Interviewer: The target is a glutaredoxin domain-containing protein from Fabaceae: MAASYARLTVTALVLIALAPTFLQSSASVSASSVGKFVDETINSHKIVIFSKTYCPYCRRAKALFKELNQIPHVVELDEREDGSQIQEILINIVGKRTVPQVFVNGQHLGGSDDTAAYYESRHLHKLLGIKEEHRDDL

The starting design is a 67-residue minibinder: QRRRGYEDLEEFLREMRRYYRRLARRRGLNGDEEAFDNEEEFERFMDDEDFKEAYKEFLRRYRRRRQ

Predicted complex (target, then binder):
Amino acid sequence: MAASYARLTVTALVLIALAPTFLQSSASVSASSVGKFVDETINSHKIVIFSKTYCPYCRRAKALFKELNQIPHVVELDEREDGSQIQEILINIVGKRTVPQVFVNGQHLGGSDDTAAYYESRHLHKLLGIKEEHRDDL
Amino acid sequence: QRRRGYEDLEEFLREMRRYYRRLARRRGLNGDEEAFDNEEEFERFMDDEDFKEAYKEFLRRYRRRRQ
């Protein structure tokens, strides 16, 4: 049956084009030396802020942790030769180019406004284990 | 009791927008002072070399005034 050959050819072409792209994208991003640095940094510290020294929103985020007597691990992208590459990796992880990008216990909190919202709702306190509520639970 | 970074940020941004507005008028740029409404706007404006230089100058003056 001659009509069957044409349909098979088209179907196989589409499937081949999609499958390789899907598999390689995820592995390549996480395996890069800069990607490894970002992943290890996020998972090795209680509080991580990807920051730029001149950014007022980054200063606000840092100040919020200081109010809680917490010392974040800060990566200043504007002081690093690989800073632009780190930002590209962050786009792949959190979908945003902006600084700050804040992580607590390996969890992405977001930027400056997101961090402030967690602070105001006291969810940040809970994530950090800073509670008088622990006392009130009795 | 203490100055919150939250209030200091808003005051800082207000002063920065005022400075940018004057600079933009002198150069015939957009004078609508939408700059720095959020992190995304800030990053876009920092891609402009003229703005980046103006921001550095603003920072120097702002820091001196507070000390």

Where do they meet?

Designer: Around the target's Tyr54, Cys55, Pro56 and Tyr57. The binder's first helix covers Pro56, Tyr57 and Arg60, while its second also reaches Lys52, Thr98 and Ser112. All structures and outcomes here come from computational prediction, not measurement.

Interviewer: What happens with L13F, N38F, E39Q and F42H together?

Designer: The modelled interface deteriorates, and the binder has no reliable placement. All four original residues touch the target's Tyr57, so disturbing its surroundings is a plausible cause, though no single change can be blamed.

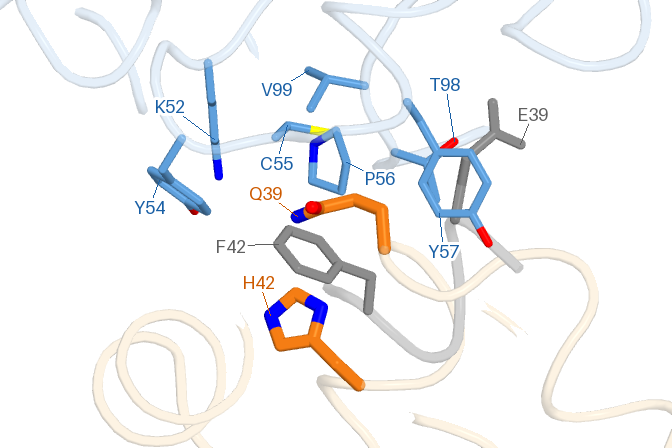
E39Q and F42H near the target's Tyr54, Pro56, Tyr57 and Thr98, with old side chains gray, new ones orange and target residues blue. Only one of the repeated predictions is pictured each time, with dashes for its possible hydrogen bonds; only those that persist from model to model count as bonds in the text.

Interviewer: And L9D, E43S and L59Y?

Designer: This variant also deteriorates, with no dependable pose. It puts a charge where the binder's Leu9 packs against the target's Pro56, Tyr57 and Arg60, and removes Glu43's salt bridge to target Lys52. Either could be costly.

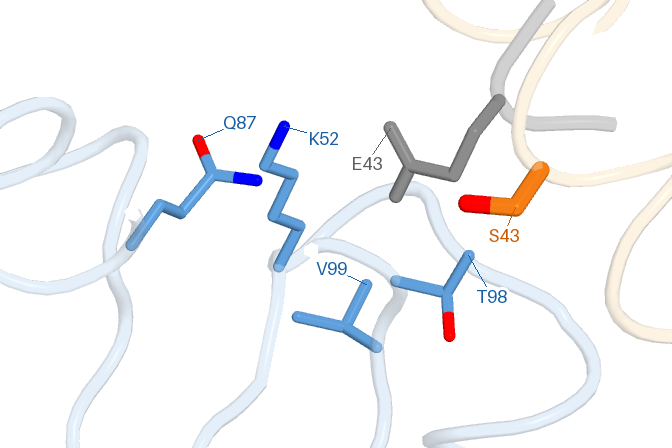
E43S beside the target's Lys52, Gln87, Thr98 and Val99.

Interviewer: What about R2H, L13M and D37N?

Designer: The modelled interface holds level, so the start remains the running best. In the first helix, Met13 keeps leucine's contact with target Tyr57 and adds Pro56, suggesting that a flexible hydrophobic side chain fits. The other two positions contribute little contact.

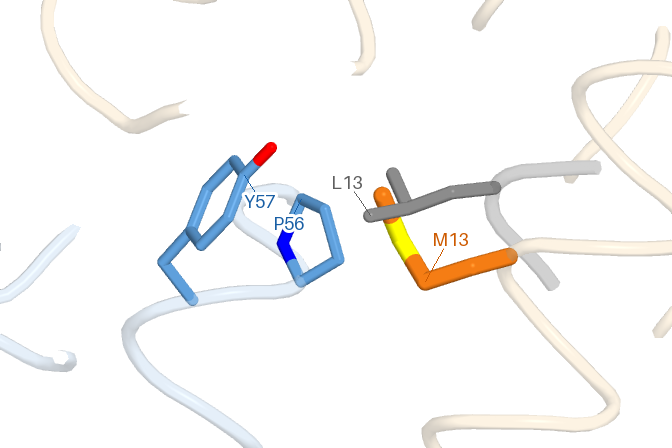
L13M beside the target's Pro56 and Tyr57.

Interviewer: G5L, near the beginning of that helix?

Designer: The interface deteriorates, and the pose becomes uncertain. The binder's Gly5 only grazes the target's Arg60 and Ala63; a branched, nonpolar side chain may suit that spot poorly.

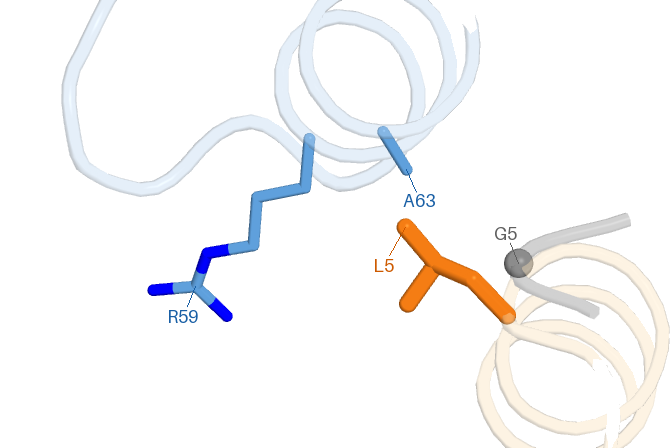
G5L near the target's Arg59 and Ala63, with the variant laid onto the earlier pose.

Interviewer: E43Y, in the second helix?

Designer: It deteriorates too, leaving no trustworthy placement. Tyrosine cannot reproduce the salt bridge from binder Glu43 to target Lys52, which suggests that the negative charge matters.

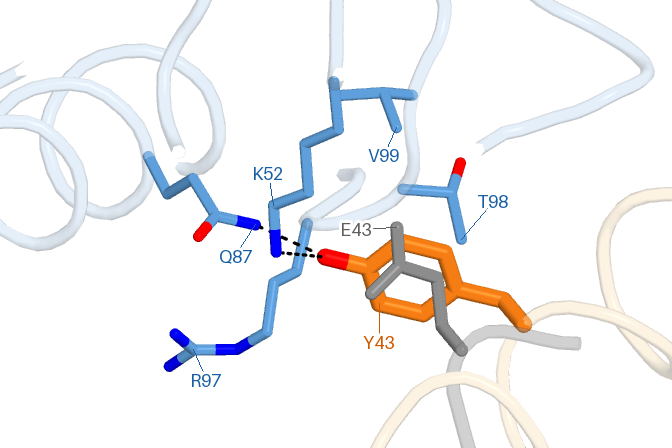
E43Y among the target's Lys52, Gln87, Arg97, Thr98 and Val99.

Interviewer: And G5R?

Designer: The modelled interface improves, making this the running best. Where glycine offered almost nothing, the binder's Arg5 packs against target Glu67 and forms a salt bridge with it. Reach and positive charge probably distinguish it from leucine. Binder Leu9 also gains contact with target Ala63.

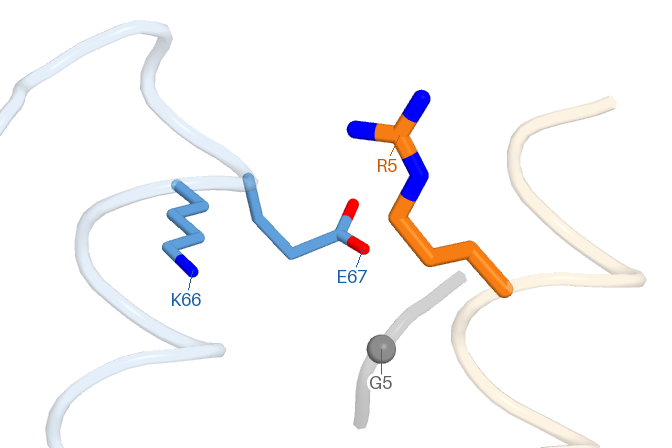
G5R near the target's Lys66 and Glu67, with the old binder laid onto the new pose.

Interviewer: What does F36Y do?

Designer: The interface deteriorates sharply, with no convincing pose. In the binder's loop, Phe36 hydrogen-bonds to target Tyr57 through its backbone. Tyrosine could do the same, so the contacts don't explain the loss.

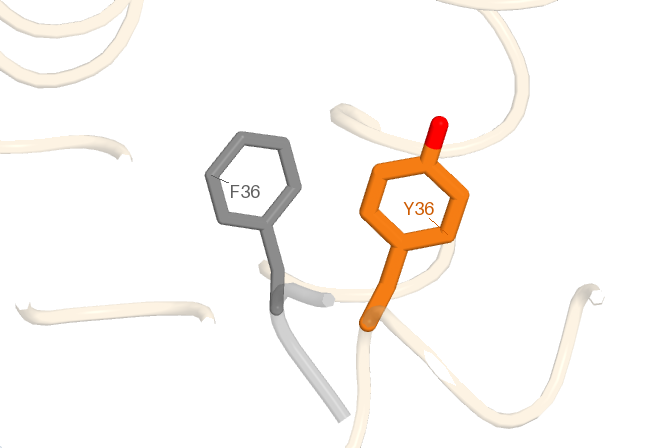
F36Y, with no target residue close enough to be drawn.

Interviewer: L9F, F12M, E39L and D47N?

Designer: Another large deterioration, and the placement is unresolved. Leucine cannot make binder Glu39's hydrogen bonds to the backbone of target Ser112 and Asp113, and asparagine cannot keep Asp47's salt bridge to target Lys52. The first helix's packing side chains change too, so the cause is ambiguous.

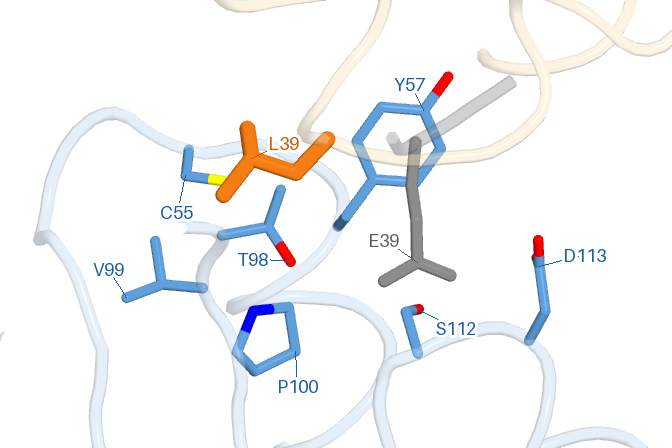
E39L near the target's Tyr57, Pro100, Ser112 and Asp113.

Interviewer: E39D by itself?

Designer: The modelled interface deteriorates badly and loses its defined pose. Aspartate keeps the charge but is one carbon shorter. With the rest of this binder unchanged, it may struggle to reach the backbone of target Ser112 and Asp113.

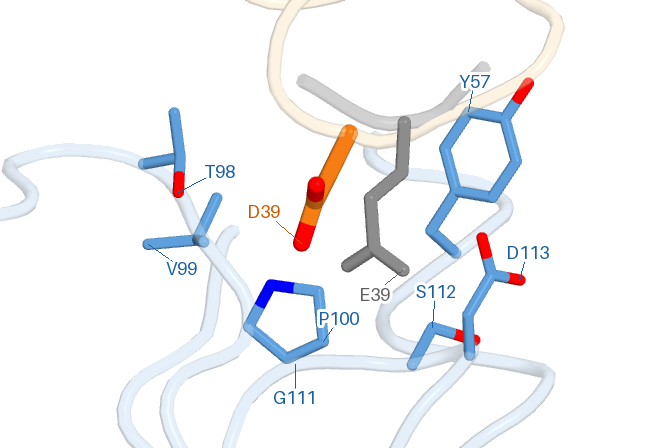
E39D near the target's Tyr57, Gly111, Ser112 and Asp113.

Interviewer: What about F12K, L13M, E39Y and Y55E?

Designer: A steep deterioration, again without a reliable pose. Besides losing the binder's Glu39 carboxylate, this swaps two aromatic rings for charges: Phe12, which rests on target Arg59, and Tyr55, which covers target Tyr54 and Pro56. Lysine could also repel that arginine.

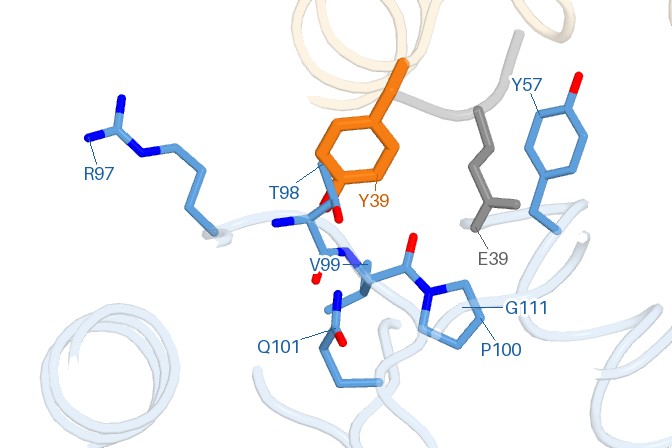
E39Y near the target's Tyr57, Thr98 and Pro100, with the variant laid onto the earlier pose.

Interviewer: And Y19R?

Designer: The interface deteriorates, although neither residue makes lasting contact with the target. The binder's Arg5 loses its salt bridge to target Glu67, so the effect may be indirect, through how the first helix sits.

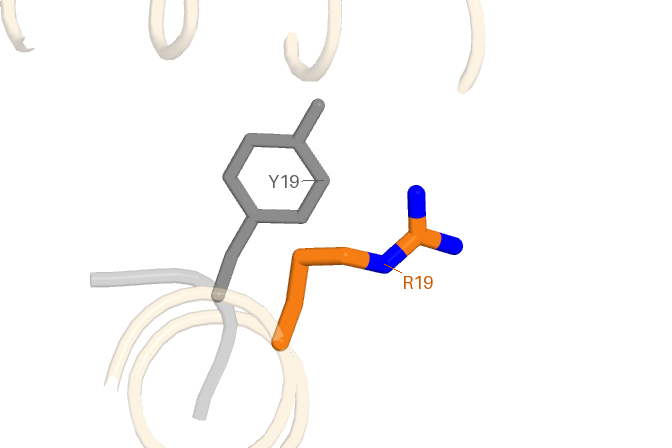
Y19R, with the old binder laid onto the new pose and no target residue close enough to be drawn.

Interviewer: How do E39D, M46Q and K56F fare?

Designer: The modelled interface improves greatly, and this becomes the running best. The binder's Met46 packed against target Lys52, Tyr54, Cys55 and Val99; Gln46 instead hydrogen-bonds to the backbone of Arg97 and Val99, a job that suits an amide. In the binder's third helix, Phe56 packs on target Tyr54, where lysine had no steady contact. Binder Asp39 keeps a hydrogen bond to target Ser112's backbone. Since E39D alone was harmful, its companions probably drive the gain or let it fit, but their shares are unknown.

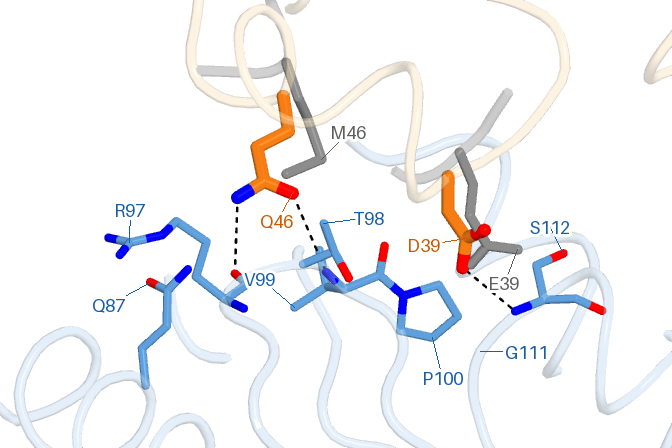
E39D and M46Q near the target's Gln87, Arg97, Val99 and Ser112.

Interviewer: D8E, L9A, D32G and D37A?

Designer: The interface improves, and all four carry forward into the running best. The binder's Ala9 keeps contact with target Arg60 but gives up Ala63 and Leu64, perhaps letting the helix settle differently. Binder Ala37 gains a backbone hydrogen bond to target Tyr57, Glu8 just brushes target Arg59, and Gly32 stays clear. No change is isolated.

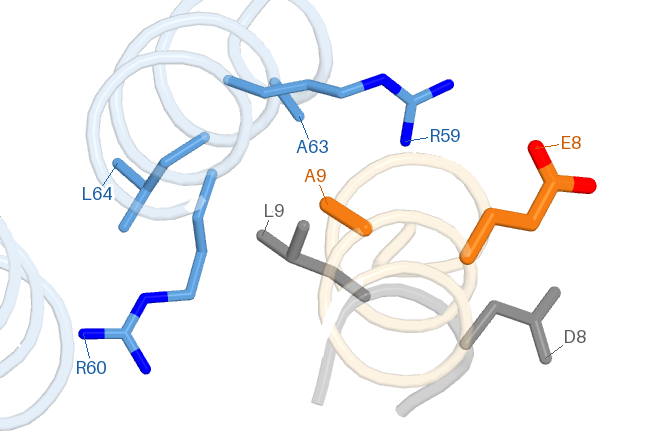
L9A and D8E near the target's Arg59, Arg60, Ala63 and Leu64.

Interviewer: What about R4S, F42L and L59E?

Designer: Here the modelled interface deteriorates. The binder's Phe42 spans target Tyr54, Cys55, Pro56, Tyr57 and Val99, whereas leucine reaches only Cys55 and Tyr57. That smaller footprint is a likely cause, as the other two positions hardly meet the target.

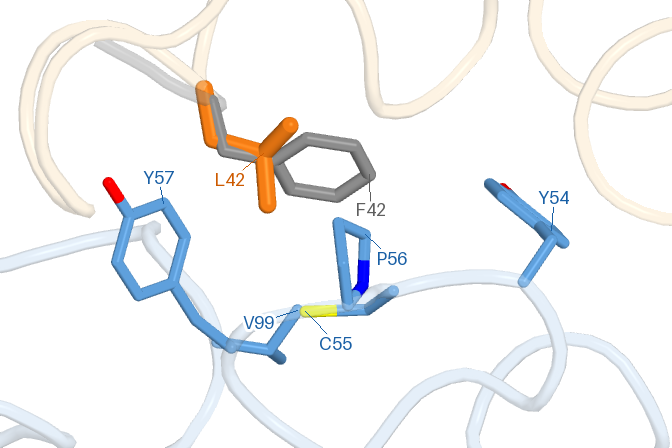
F42L among the target's Tyr54, Cys55, Pro56, Tyr57 and Val99.

Interviewer: And R4S alone?

Designer: Essentially no change, so it isn't kept. The binder's Ser4 rests against target Glu67, which arginine only skimmed. This points to F42L or L59E for the previous loss.

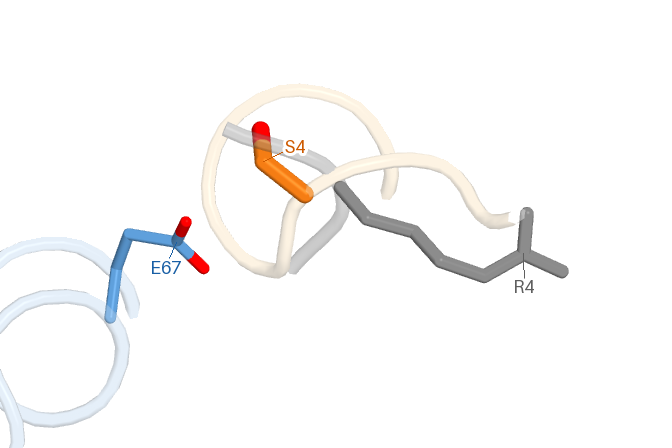
R4S beside the target's Glu67.

Interviewer: E10Q, F45V and K52W?

Designer: The interface deteriorates markedly. Neutral Gln10 loses the salt bridge that binder Glu10 makes with target Arg60, which may matter most. Binder Val45 drops a faint contact with target Tyr54, while Trp52 still packs there. The binder's Ala37 and Asp39 also lose contacts with target Tyr57.

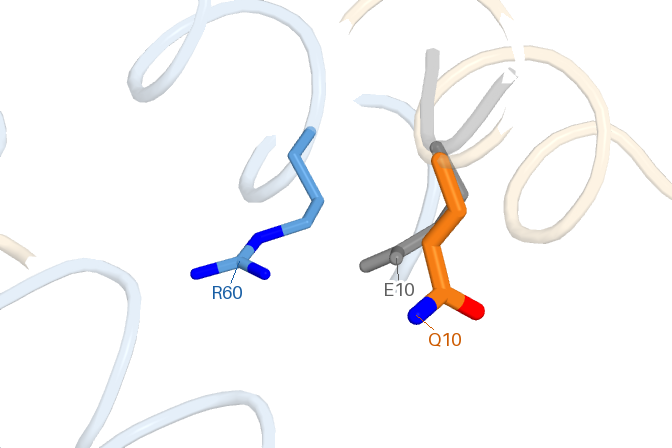
E10Q beside the target's Arg60, with the old binder laid onto the new pose.

Interviewer: F12D, L13A and M16I?

Designer: The deterioration is large, and no pose is credible. The binder loses Phe12's ring against target Arg59 and most of Leu13's bulk against target Pro56 and Tyr57, while Met16 had only a marginal contact. Lost hydrophobic packing is a reasonable explanation.

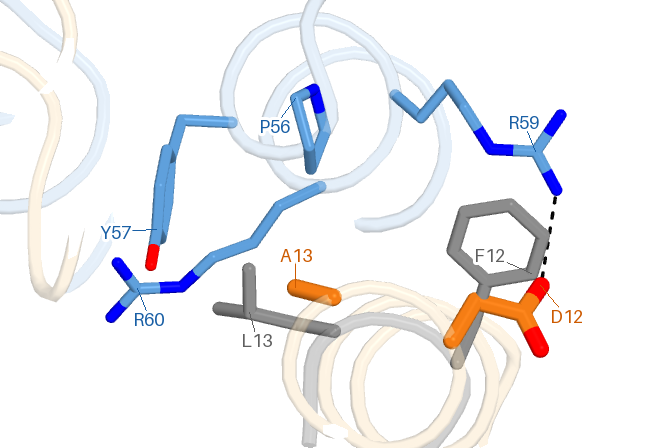
L13A and F12D near the target's Pro56, Tyr57, Arg59 and Arg60.

Interviewer: Which design is best overall?

Designer: The one carrying G5R, D8E, L9A, D32G, D37A, E39D, M46Q and K56F. Its modelled interface is confidently predicted and greatly improved over the start: QRRRRYEEAEEFLREMRRYYRRLARRRGLNGGEEAFANDEEFERFQDDEDFKEAYFEFLRRYRRRRQ

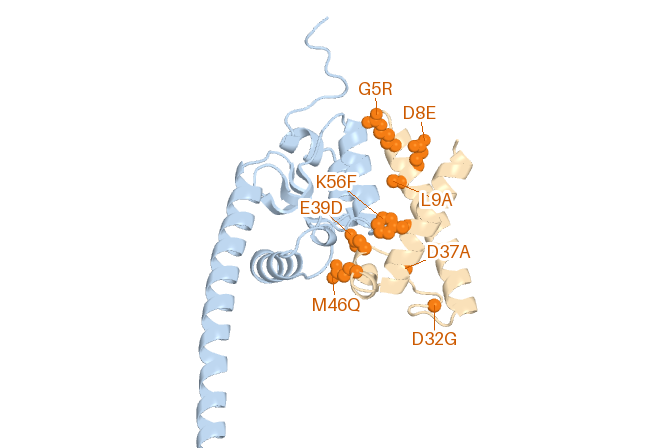
The final complex, with the target pale blue, the binder pale orange and side chains that differ from the start as orange spheres.

Interviewer: So what does this target want from a binder?

Designer: The predictions favor hydrophobic cover over the target's Tyr54 to Tyr57, supplied by binder Leu13, Phe36, Phe42, Phe51, Tyr55 and Phe56, with Phe12 against target Arg59. The binder's backbone at positions 36 to 38 hydrogen-bonds to target Tyr57.

Around that patch, they favor acids facing the target's basic residues: binder Glu10 with Arg60, Glu40 with Lys96, Glu43 with Arg97, and Asp47 with Lys52 and Arg97. Binder Gln46 and an acid at 39 satisfy target backbone groups, though the preferred length at 39 depends on the surrounding sequence. Arginine beats glycine and leucine at binder position 5, even though it ends up against target Lys66 rather than Glu67, and alanine suffices at 9.

The predictions disfavor tyrosine at binder positions 36 and 43 and arginine at 19. With less certainty, because those changes came in groups, they also argue against shrinking or charging the side chains at 12, 13, 42 and 55, or neutralizing the acids at 10, 39 and 47.